# Mutating a nanobody against a bacterial GIY-YIG domain-containing protein

Target sequence: MNYTYIMKCRDGSLYTGWTNDLERRVREHNAGKGAKYTKSRRPVVLAYFEEFATREEAMSREYAIKRLKRKDKLRLLESEDNPVKKRKAGGD

Starting nanobody, numbered sequentially along the chain: QVQLAESGGGLVQAGGSLRLSCAASGRTSSIYTMGWFRQAPGKERDFVAGIQIYFPIPYYADSVKGRFTITRDNYKNTLYLQMDSLKPEDTAVYYCKGLAETPSGITFTDVWGQGTLVTVSS

The two are predicted to dock like this:
């Protein structure tokens, strides 16, 4: 599976990326091995993701999300369809 | 406002095990990460283990990896640290920490417990 994701950084800034392994990527970001942007803004929290069958779909969605204004990114985070929020609500 | 209360500390012999608990209360929905830090006498407070609450992902300091296990009870707002194969160098005051969203929802702030002492004798 391939994922487009948003991390919320300690300072409230939002970082968008793609990966084929969400758990590994979150660990990498918090270990300072993810991206320069997130390294100085740790800890970071997985705040949103979308799942895709192909890498190309995930990368295309990543590009689209990066172009959104902050208010529109925040709408994604607060959406009923956000699987991060659904997972908490579903009693993990 | 969020409150954290640790328990489970005590005296244990080297090679032994101990389980720490951290009960969260108040505005617990604002907590996005919980974790454990420790402070030995004369040392700085060091990271031990953490876990993300939404979409749980545990992570550990290298010094405890394979010996300590962090878990959270989804139902109780309680964080656990199972500590196995304890060594004298694990002796410290252990603190629970929460990463909580501020009331504005823009940034995170730290919330700390009061600490629980773990003493590992040789």
């Amino acid at each position: 599976m391939n994922y487009t994701y948003i991390m919320k950084c300690r300072d409230g800034s939002l970082y968008t990326g793609w990966t084929n392994d969400l758990e590994r990527r979150v660990r990498e970001h918090n270990a300072g091995k993810g991206a320069k942007y997130t390294k100085s803004r740790r800890p970071v929290v997985l705040a949103y993701f979308e799942e895709f069958a192909t890498r190309e779909e995930a990368m295309s969605r990543e590009y689209a999300i990066k172009r959104l204004k902050r208010k529109d990114k925040l709408r994604l985070l607060e959406s009923e369809d956000n699987p991060v929020k659904k997972r908490k609500a579903g009693g993990d | 406002q969020v409150q954290l209360a640790e328990s489970g500390g005590g005296l244990v012999q080297a090679g032994g095990s101990l389980r720490l608990s951290c009960a969260a209360s108040g505005r617990t929905s604002s907590i996005y990460t919980m974790g454990w830090f420790r402070q030995a006498p004369g040392k700085e407070r060091d990271f031990v283990a953490g876990i993300q609450i939404y979409f749980p992902i545990p992570y550990y300091a290298d010094s405890v990896k394979g010996r300590f296990t962090i878990t959270r009870d989804n139902y109780k707002n309680t964080l656990y640290l199972q500590m196995d194969s304890l060594k004298p160098e694990d002796t410290a005051v252990y603190y629970c920490k929460g990463l909580a969203e501020t009331p504005s929802g823009i940034t995170f702030t730290d919330v700390w417990g009061q600490g629980t002492l773990v003493t590992v004798s040789s």

All structures and binding effects described here are computed predictions, not measurements.

## I57V

What does trimming I57 in CDR2 to valine do?

Result: Predicted binding is essentially unchanged, so the starting design remains the parent. Valine keeps isoleucine's contacts with target helix residues E23 and V26 and adds R27, while the nanobody's P58 loses its backbone hydrogen bond to that arginine.

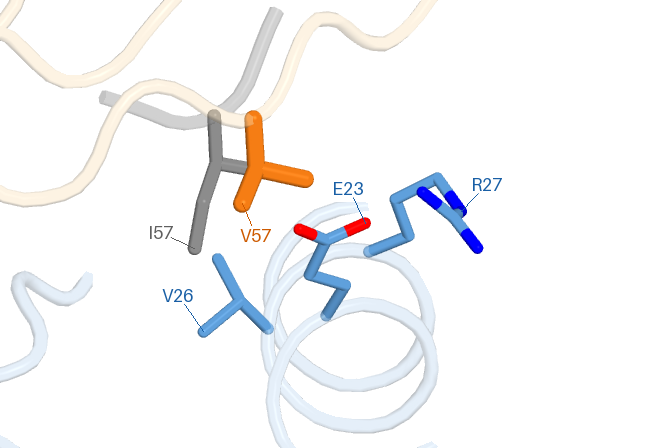
I57V near target E23, V26 and R27, with the old side chain gray, the new one orange and the target blue. Each close-up shows one of several predicted models, with close polar atoms joined by dashes; the text goes by what most predictions agree on, which may be fewer bonds.

## Y32G

What happens when CDR1's Y32 becomes glycine?

Result: The predicted effect is negative, and the parent stays. Tyrosine rests against V45 on a target strand, and without it the model cannot place the nanobody reliably. Glycine probably leaves that hydrophobic spot exposed and may loosen the loop.

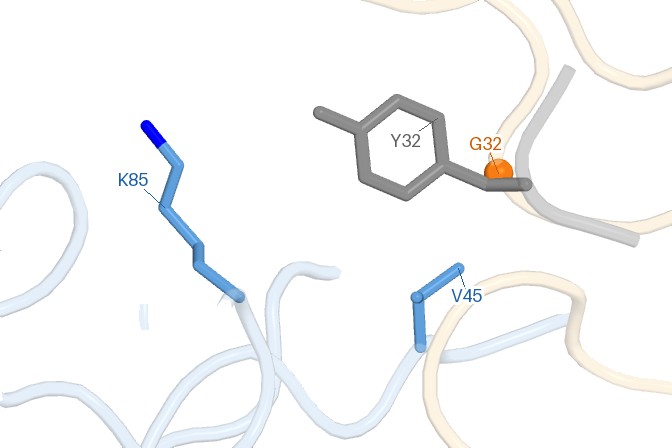
Y32G beside target V45 and K85.

## T107S

How does serine compare with T107 in CDR3?

Result: This candidate outperforms the parent in silico and replaces it. Both residues lie against D11 in a target loop. Serine keeps the hydroxyl and drops a methyl group, but the contacts do not explain the gain.

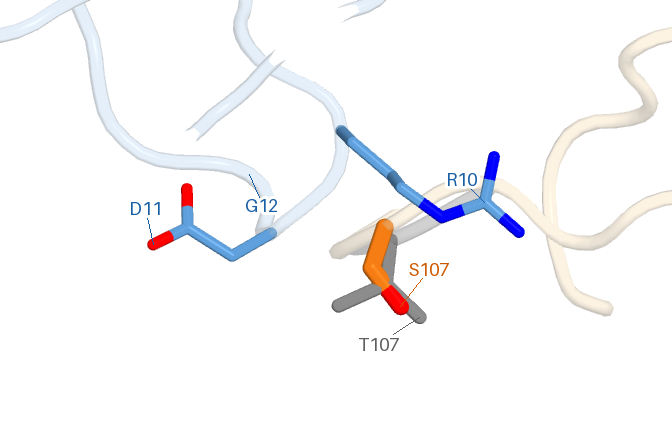
T107S with target R10, D11 and G12.

## P56D+I106E

What about acidic residues in both CDR2 and CDR3?

Result: Predicted binding is much weaker, and neither mutation is kept. In the parent, P56 sits against target R87, K88 and A89, while I106 grazes target K8, D11 and G12. Acids might seem suited to the basic neighbors, yet no dependable complex emerges.

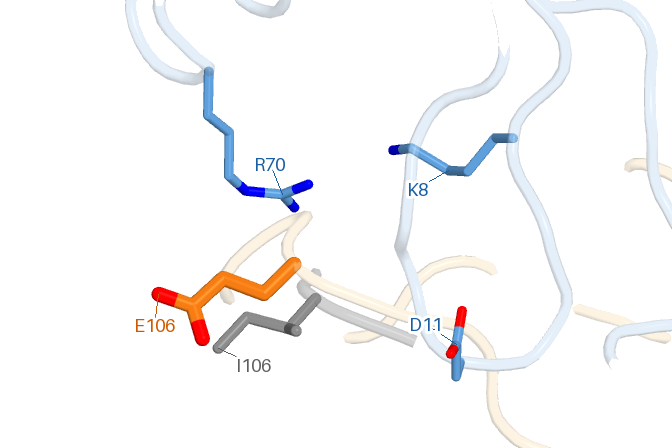
I106E with target K8, D11 and R70.

## F55M+I106V

How does methionine in CDR2 fare alongside valine in CDR3?

Result: The pair underperforms badly in silico and is dropped. F55 nestles among target L22, L46, F49, V84 and R87, with a backbone hydrogen bond to R87. The candidate has no convincing binding mode. Flexible methionine may fit this patch poorly, though I106V could also be responsible.

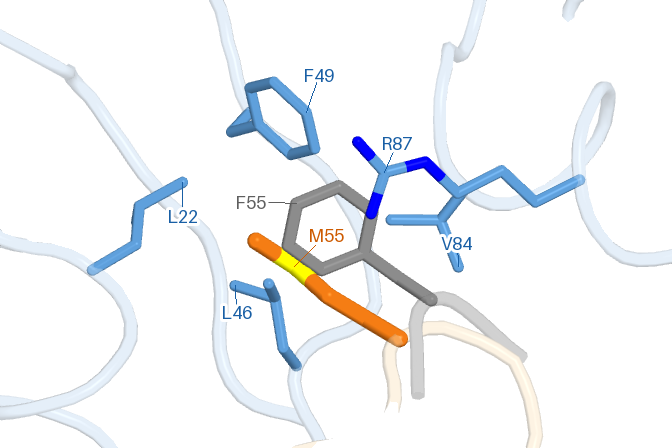
F55M among target L22, L46, F49, V84 and R87.

## F108Y

What does adding a hydroxyl to F108 in CDR3 do?

Result: The predicted effect is strongly negative, so phenylalanine stays. F108 lies against target K8, C9, R10 and V45, and its backbone hydrogen-bonds to that of R10. With tyrosine, the placement becomes uncertain, suggesting a snug site with little tolerance for a polar tip.

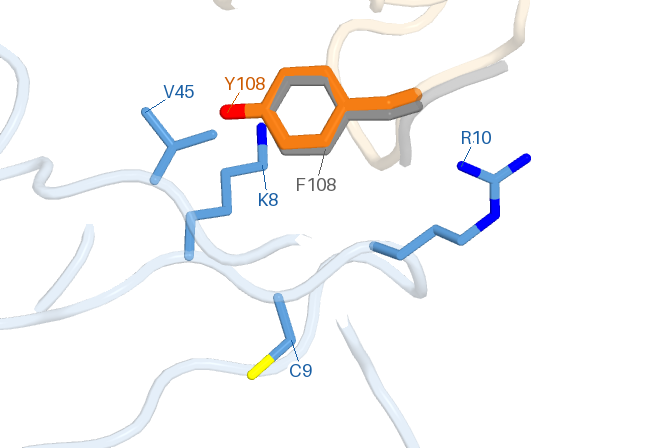
F108Y with target K8, C9, R10 and V45.

## I106E

How does glutamate at CDR3 position 106 behave alone?

Result: It is predicted to diminish binding sharply, and the parent stands. Isoleucine only brushes target K8, D11 and G12, yet replacing it leaves no reliable complex. Such light contacts do not account for so large a loss.

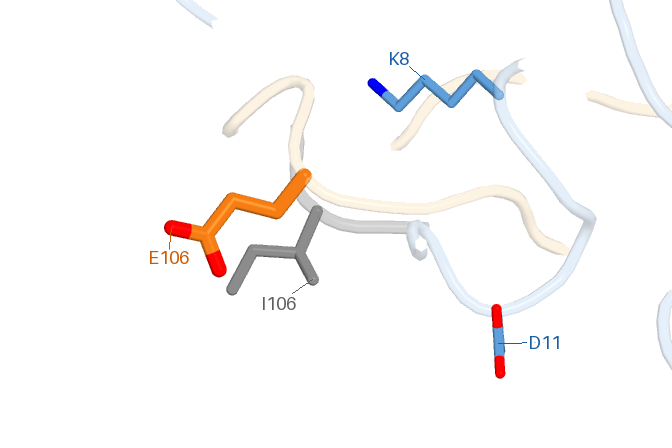
I106E near target K8 and D11.

## G105Y+I106L+F108V

What follows from three mutations within CDR3?

Result: Predicted binding is far weaker, and all three are discarded. The parent's G105 hydrogen-bonds through its backbone to target K8, near the lightly engaged I106 and well-packed F108. The candidate finds no clear fit. Tyrosine could distort the loop or valine underfill the phenylalanine site, but the effects cannot be separated.

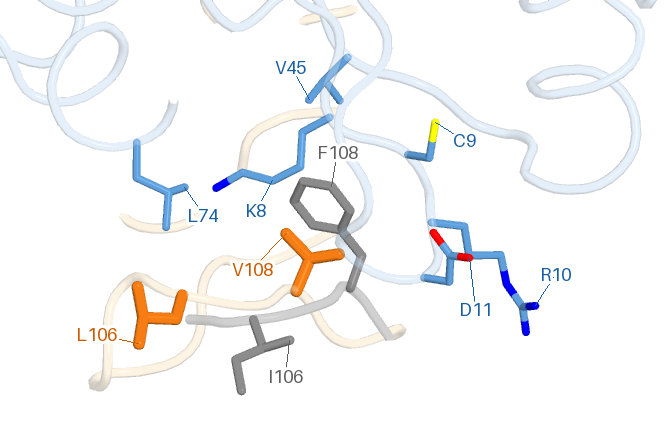
F108V and I106L with target K8, C9, R10, D11, V45 and L74.

## I57V+P58T+I106E

What if two CDR2 mutations accompany glutamate at 106?

Result: The predicted effect is positive, and this becomes the parent. V57 keeps the contacts with target E23, V26 and R27, T58 keeps the backbone hydrogen bond to R27, and E106 now skims target R70 as well. Elsewhere, the nanobody's Y32 gains a hydrogen bond to target K88, and its Q52 gains one to target V44's backbone.

Alone, I57V was neutral and I106E strongly unfavorable, so context evidently matters. P58T may relax CDR2, but it is not tested alone.

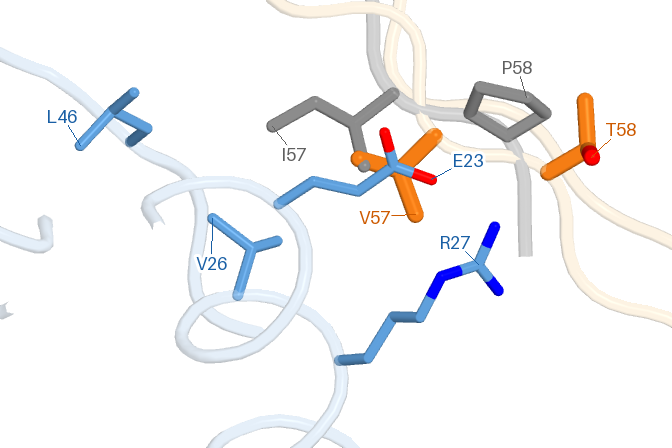
I57V and P58T with target E23, V26, R27 and L46.

## T33I

How does isoleucine compare with T33 in CDR1?

Result: Predicted binding is stronger, and T33I is carried forward. Threonine just reaches target V45, whereas isoleucine settles against both V45 and P43. A larger, nonpolar side chain plausibly suits this hydrophobic surface. The nanobody's E101 also gains a salt bridge to target K88.

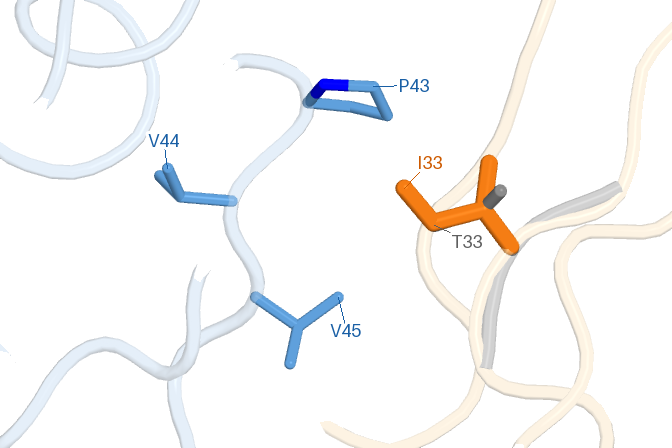
T33I beside target P43, V44 and V45.

## I33W+F55I+D110W

What does one mutation in each CDR do?

Result: This candidate falls far short of the parent in silico and is set aside. The mutations disturb I33 on target P43 and V45, F55 on target L22, E23, V26 and L46, and D110's salt bridge to target R10. No trustworthy complex is found, possibly because of tryptophan's bulk or the lost charge.

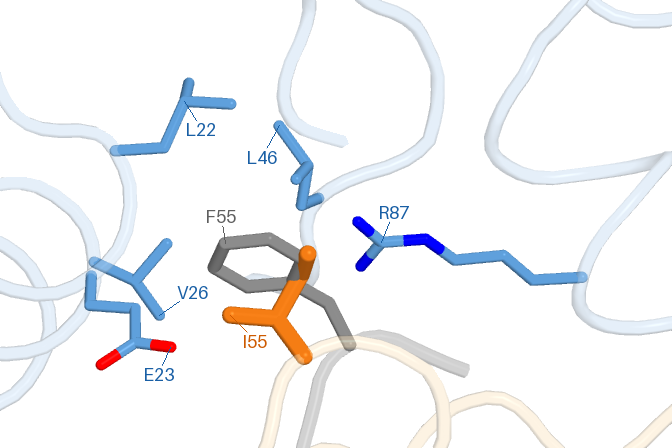
F55I with target L22, E23, V26, L46 and R87.

## S107I+D110Q

What happens when CDR3 trades a hydroxyl and a charge for isoleucine and glutamine?

Result: The predicted effect is heavily negative, so the parent stays. I107 still meets target D11, but Q110 makes no lasting contact where aspartate paired with target R10. The nanobody's F99 position, still leucine here, also loses touch with target P43. The missing salt bridge is a plausible cause, as is a greasy side chain beside D11.

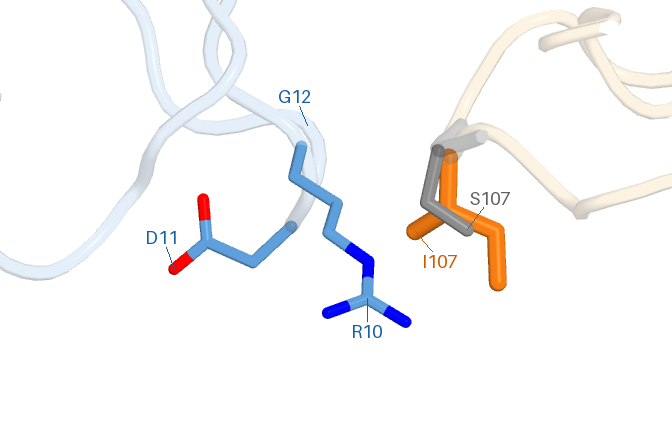
S107I with target R10, D11 and G12.

## F55V+L99F

What about a smaller side chain in CDR2 and a larger one in CDR3?

Result: Together they are predicted to boost binding, giving a new parent. V55 holds target E23 and V26 but gives up L22 and L46. F99 extends leucine's contact with target P43 to R10 and V45, and the nanobody's E106 forms a salt bridge with target R70. Wider coverage by the new ring may drive the gain, though neither mutation is isolated.

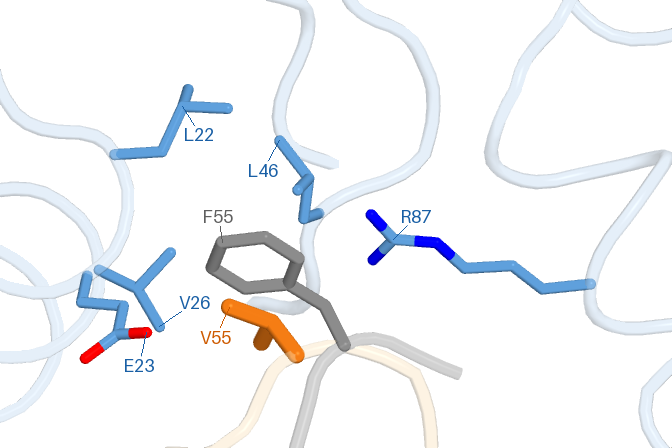
F55V with target L22, E23, V26, L46 and R87.

## T58N+F99H+F108I

How do asparagine in CDR2 and two phenylalanine replacements in CDR3 fare?

Result: Predicted binding is much weaker, and none is retained. The parent's T58 backbone bonds to target R27, while F99 and F108 both cover target R10 and V45. The candidate cannot be placed with confidence. Polar histidine and non-aromatic isoleucine may cover that shared surface poorly.

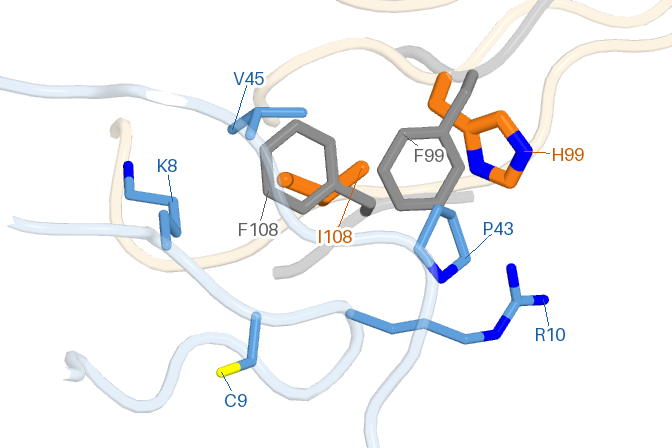
F108I and F99H with target K8, C9, R10, P43 and V45.

## T58V+E106L+F108N

What if positions 58 and 106 turn nonpolar while 108 turns polar?

Result: The trio is predicted to diminish binding greatly, leaving the parent in place. Leucine cannot make E106's salt bridge to target R70, and asparagine lacks F108's hydrophobic ring, although valine could in principle keep the backbone bond to target R27. No well-defined complex emerges, as with every other replacement of F108.

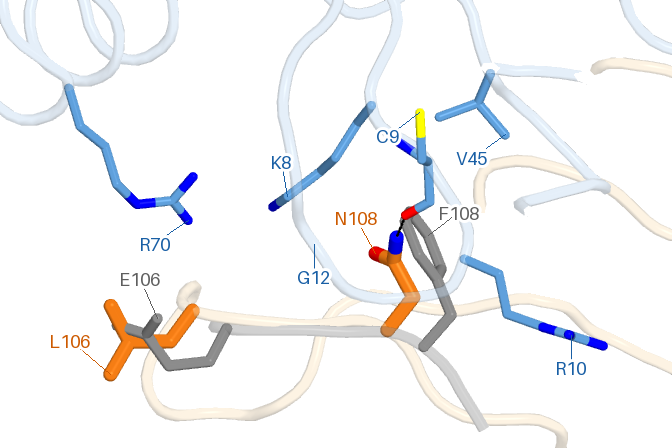
F108N and E106L with target K8, C9, R10, G12, V45 and R70.

## Y32W+E106K

What does a larger CDR1 ring do alongside a charge reversal in CDR3?

Result: The pair outperforms the parent in silico and takes over. Tryptophan loses tyrosine's hydrogen bond to target K88 but spreads from V45 and K88 onto A47 and V84. The nanobody's S29 gains a backbone hydrogen bond to that lysine. K106 forfeits the salt bridge to target R70 and only grazes it, D11 and G12. The broader ring may outweigh that loss, though credit cannot be assigned.

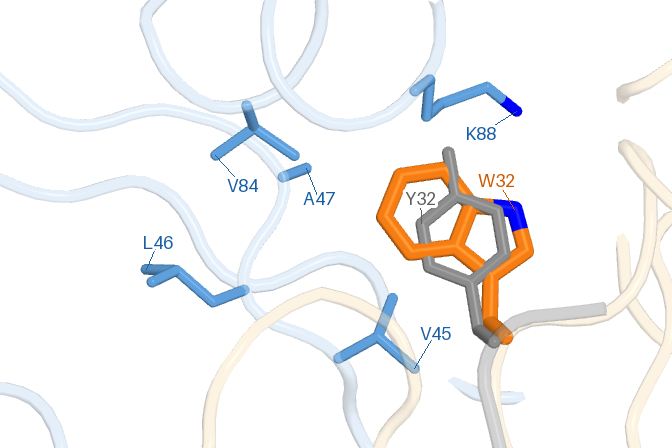
Y32W with target V45, L46, A47, V84 and K88.

## T58Q

How does glutamine compare with T58 in CDR2?

Result: The predicted effect is about neutral, and threonine stays. Q58 loses the backbone hydrogen bond to target R27 and makes only glancing contact, suggesting that this bond is dispensable here.

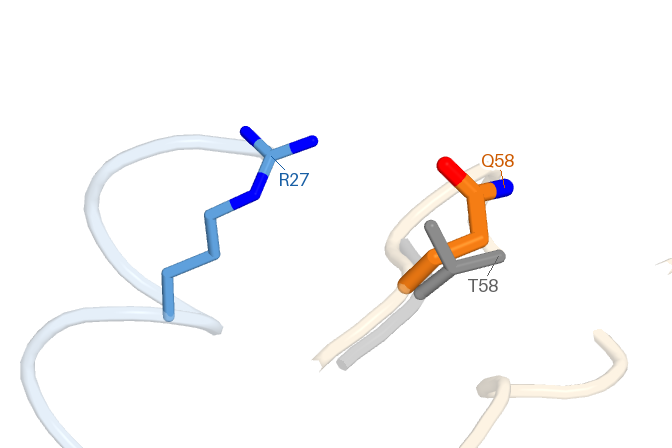
T58Q near target R27.

## The final design

The best design carries Y32W+T33I+F55V+I57V+P58T+L99F+I106K+T107S. Its modelled interface is confident, and its predicted binding is far stronger than that of the start.

Final sequence: QVQLAESGGGLVQAGGSLRLSCAASGRTSSIWIMGWFRQAPGKERDFVAGIQIYVPVTYYADSVKGRFTITRDNYKNTLYLQMDSLKPEDTAVYYCKGFAETPSGKSFTDVWGQGTLVTVSS

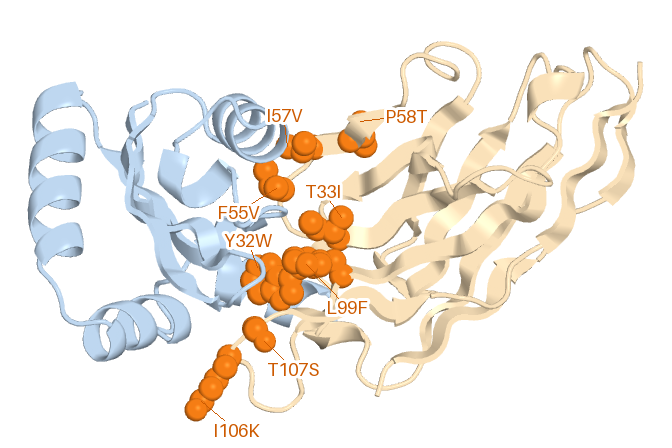
The final complex, with the target pale blue, the nanobody pale orange and side chains that differ from the start as orange spheres.

## What this target wants

The predictions favor hydrophobic coverage around target V45: a large aromatic at nanobody position 32, isoleucine at 33, and phenylalanines at 99 and 108. Along the target's K8 to D11 stretch, they favor a small serine at 107 and retain G105's backbone bond and the salt bridges from E101 to target K8 and D110 to target R10.

In CDR2, compact valines at 55 and 57 suffice against the helix bearing target V26. The nanobody's Q52, Y54 and Y59 add hydrogen bonds to target V44, R87 and N30, respectively, though these positions are never mutated.

The predictions argue against stripping the side chain from position 32 or replacing F108, even with tyrosine. Removing D110's charge also looks risky, although it is tested only in combinations. Position 106 has no simple rule: its contacts are mostly light, and its predicted effect depends on the mutations around it.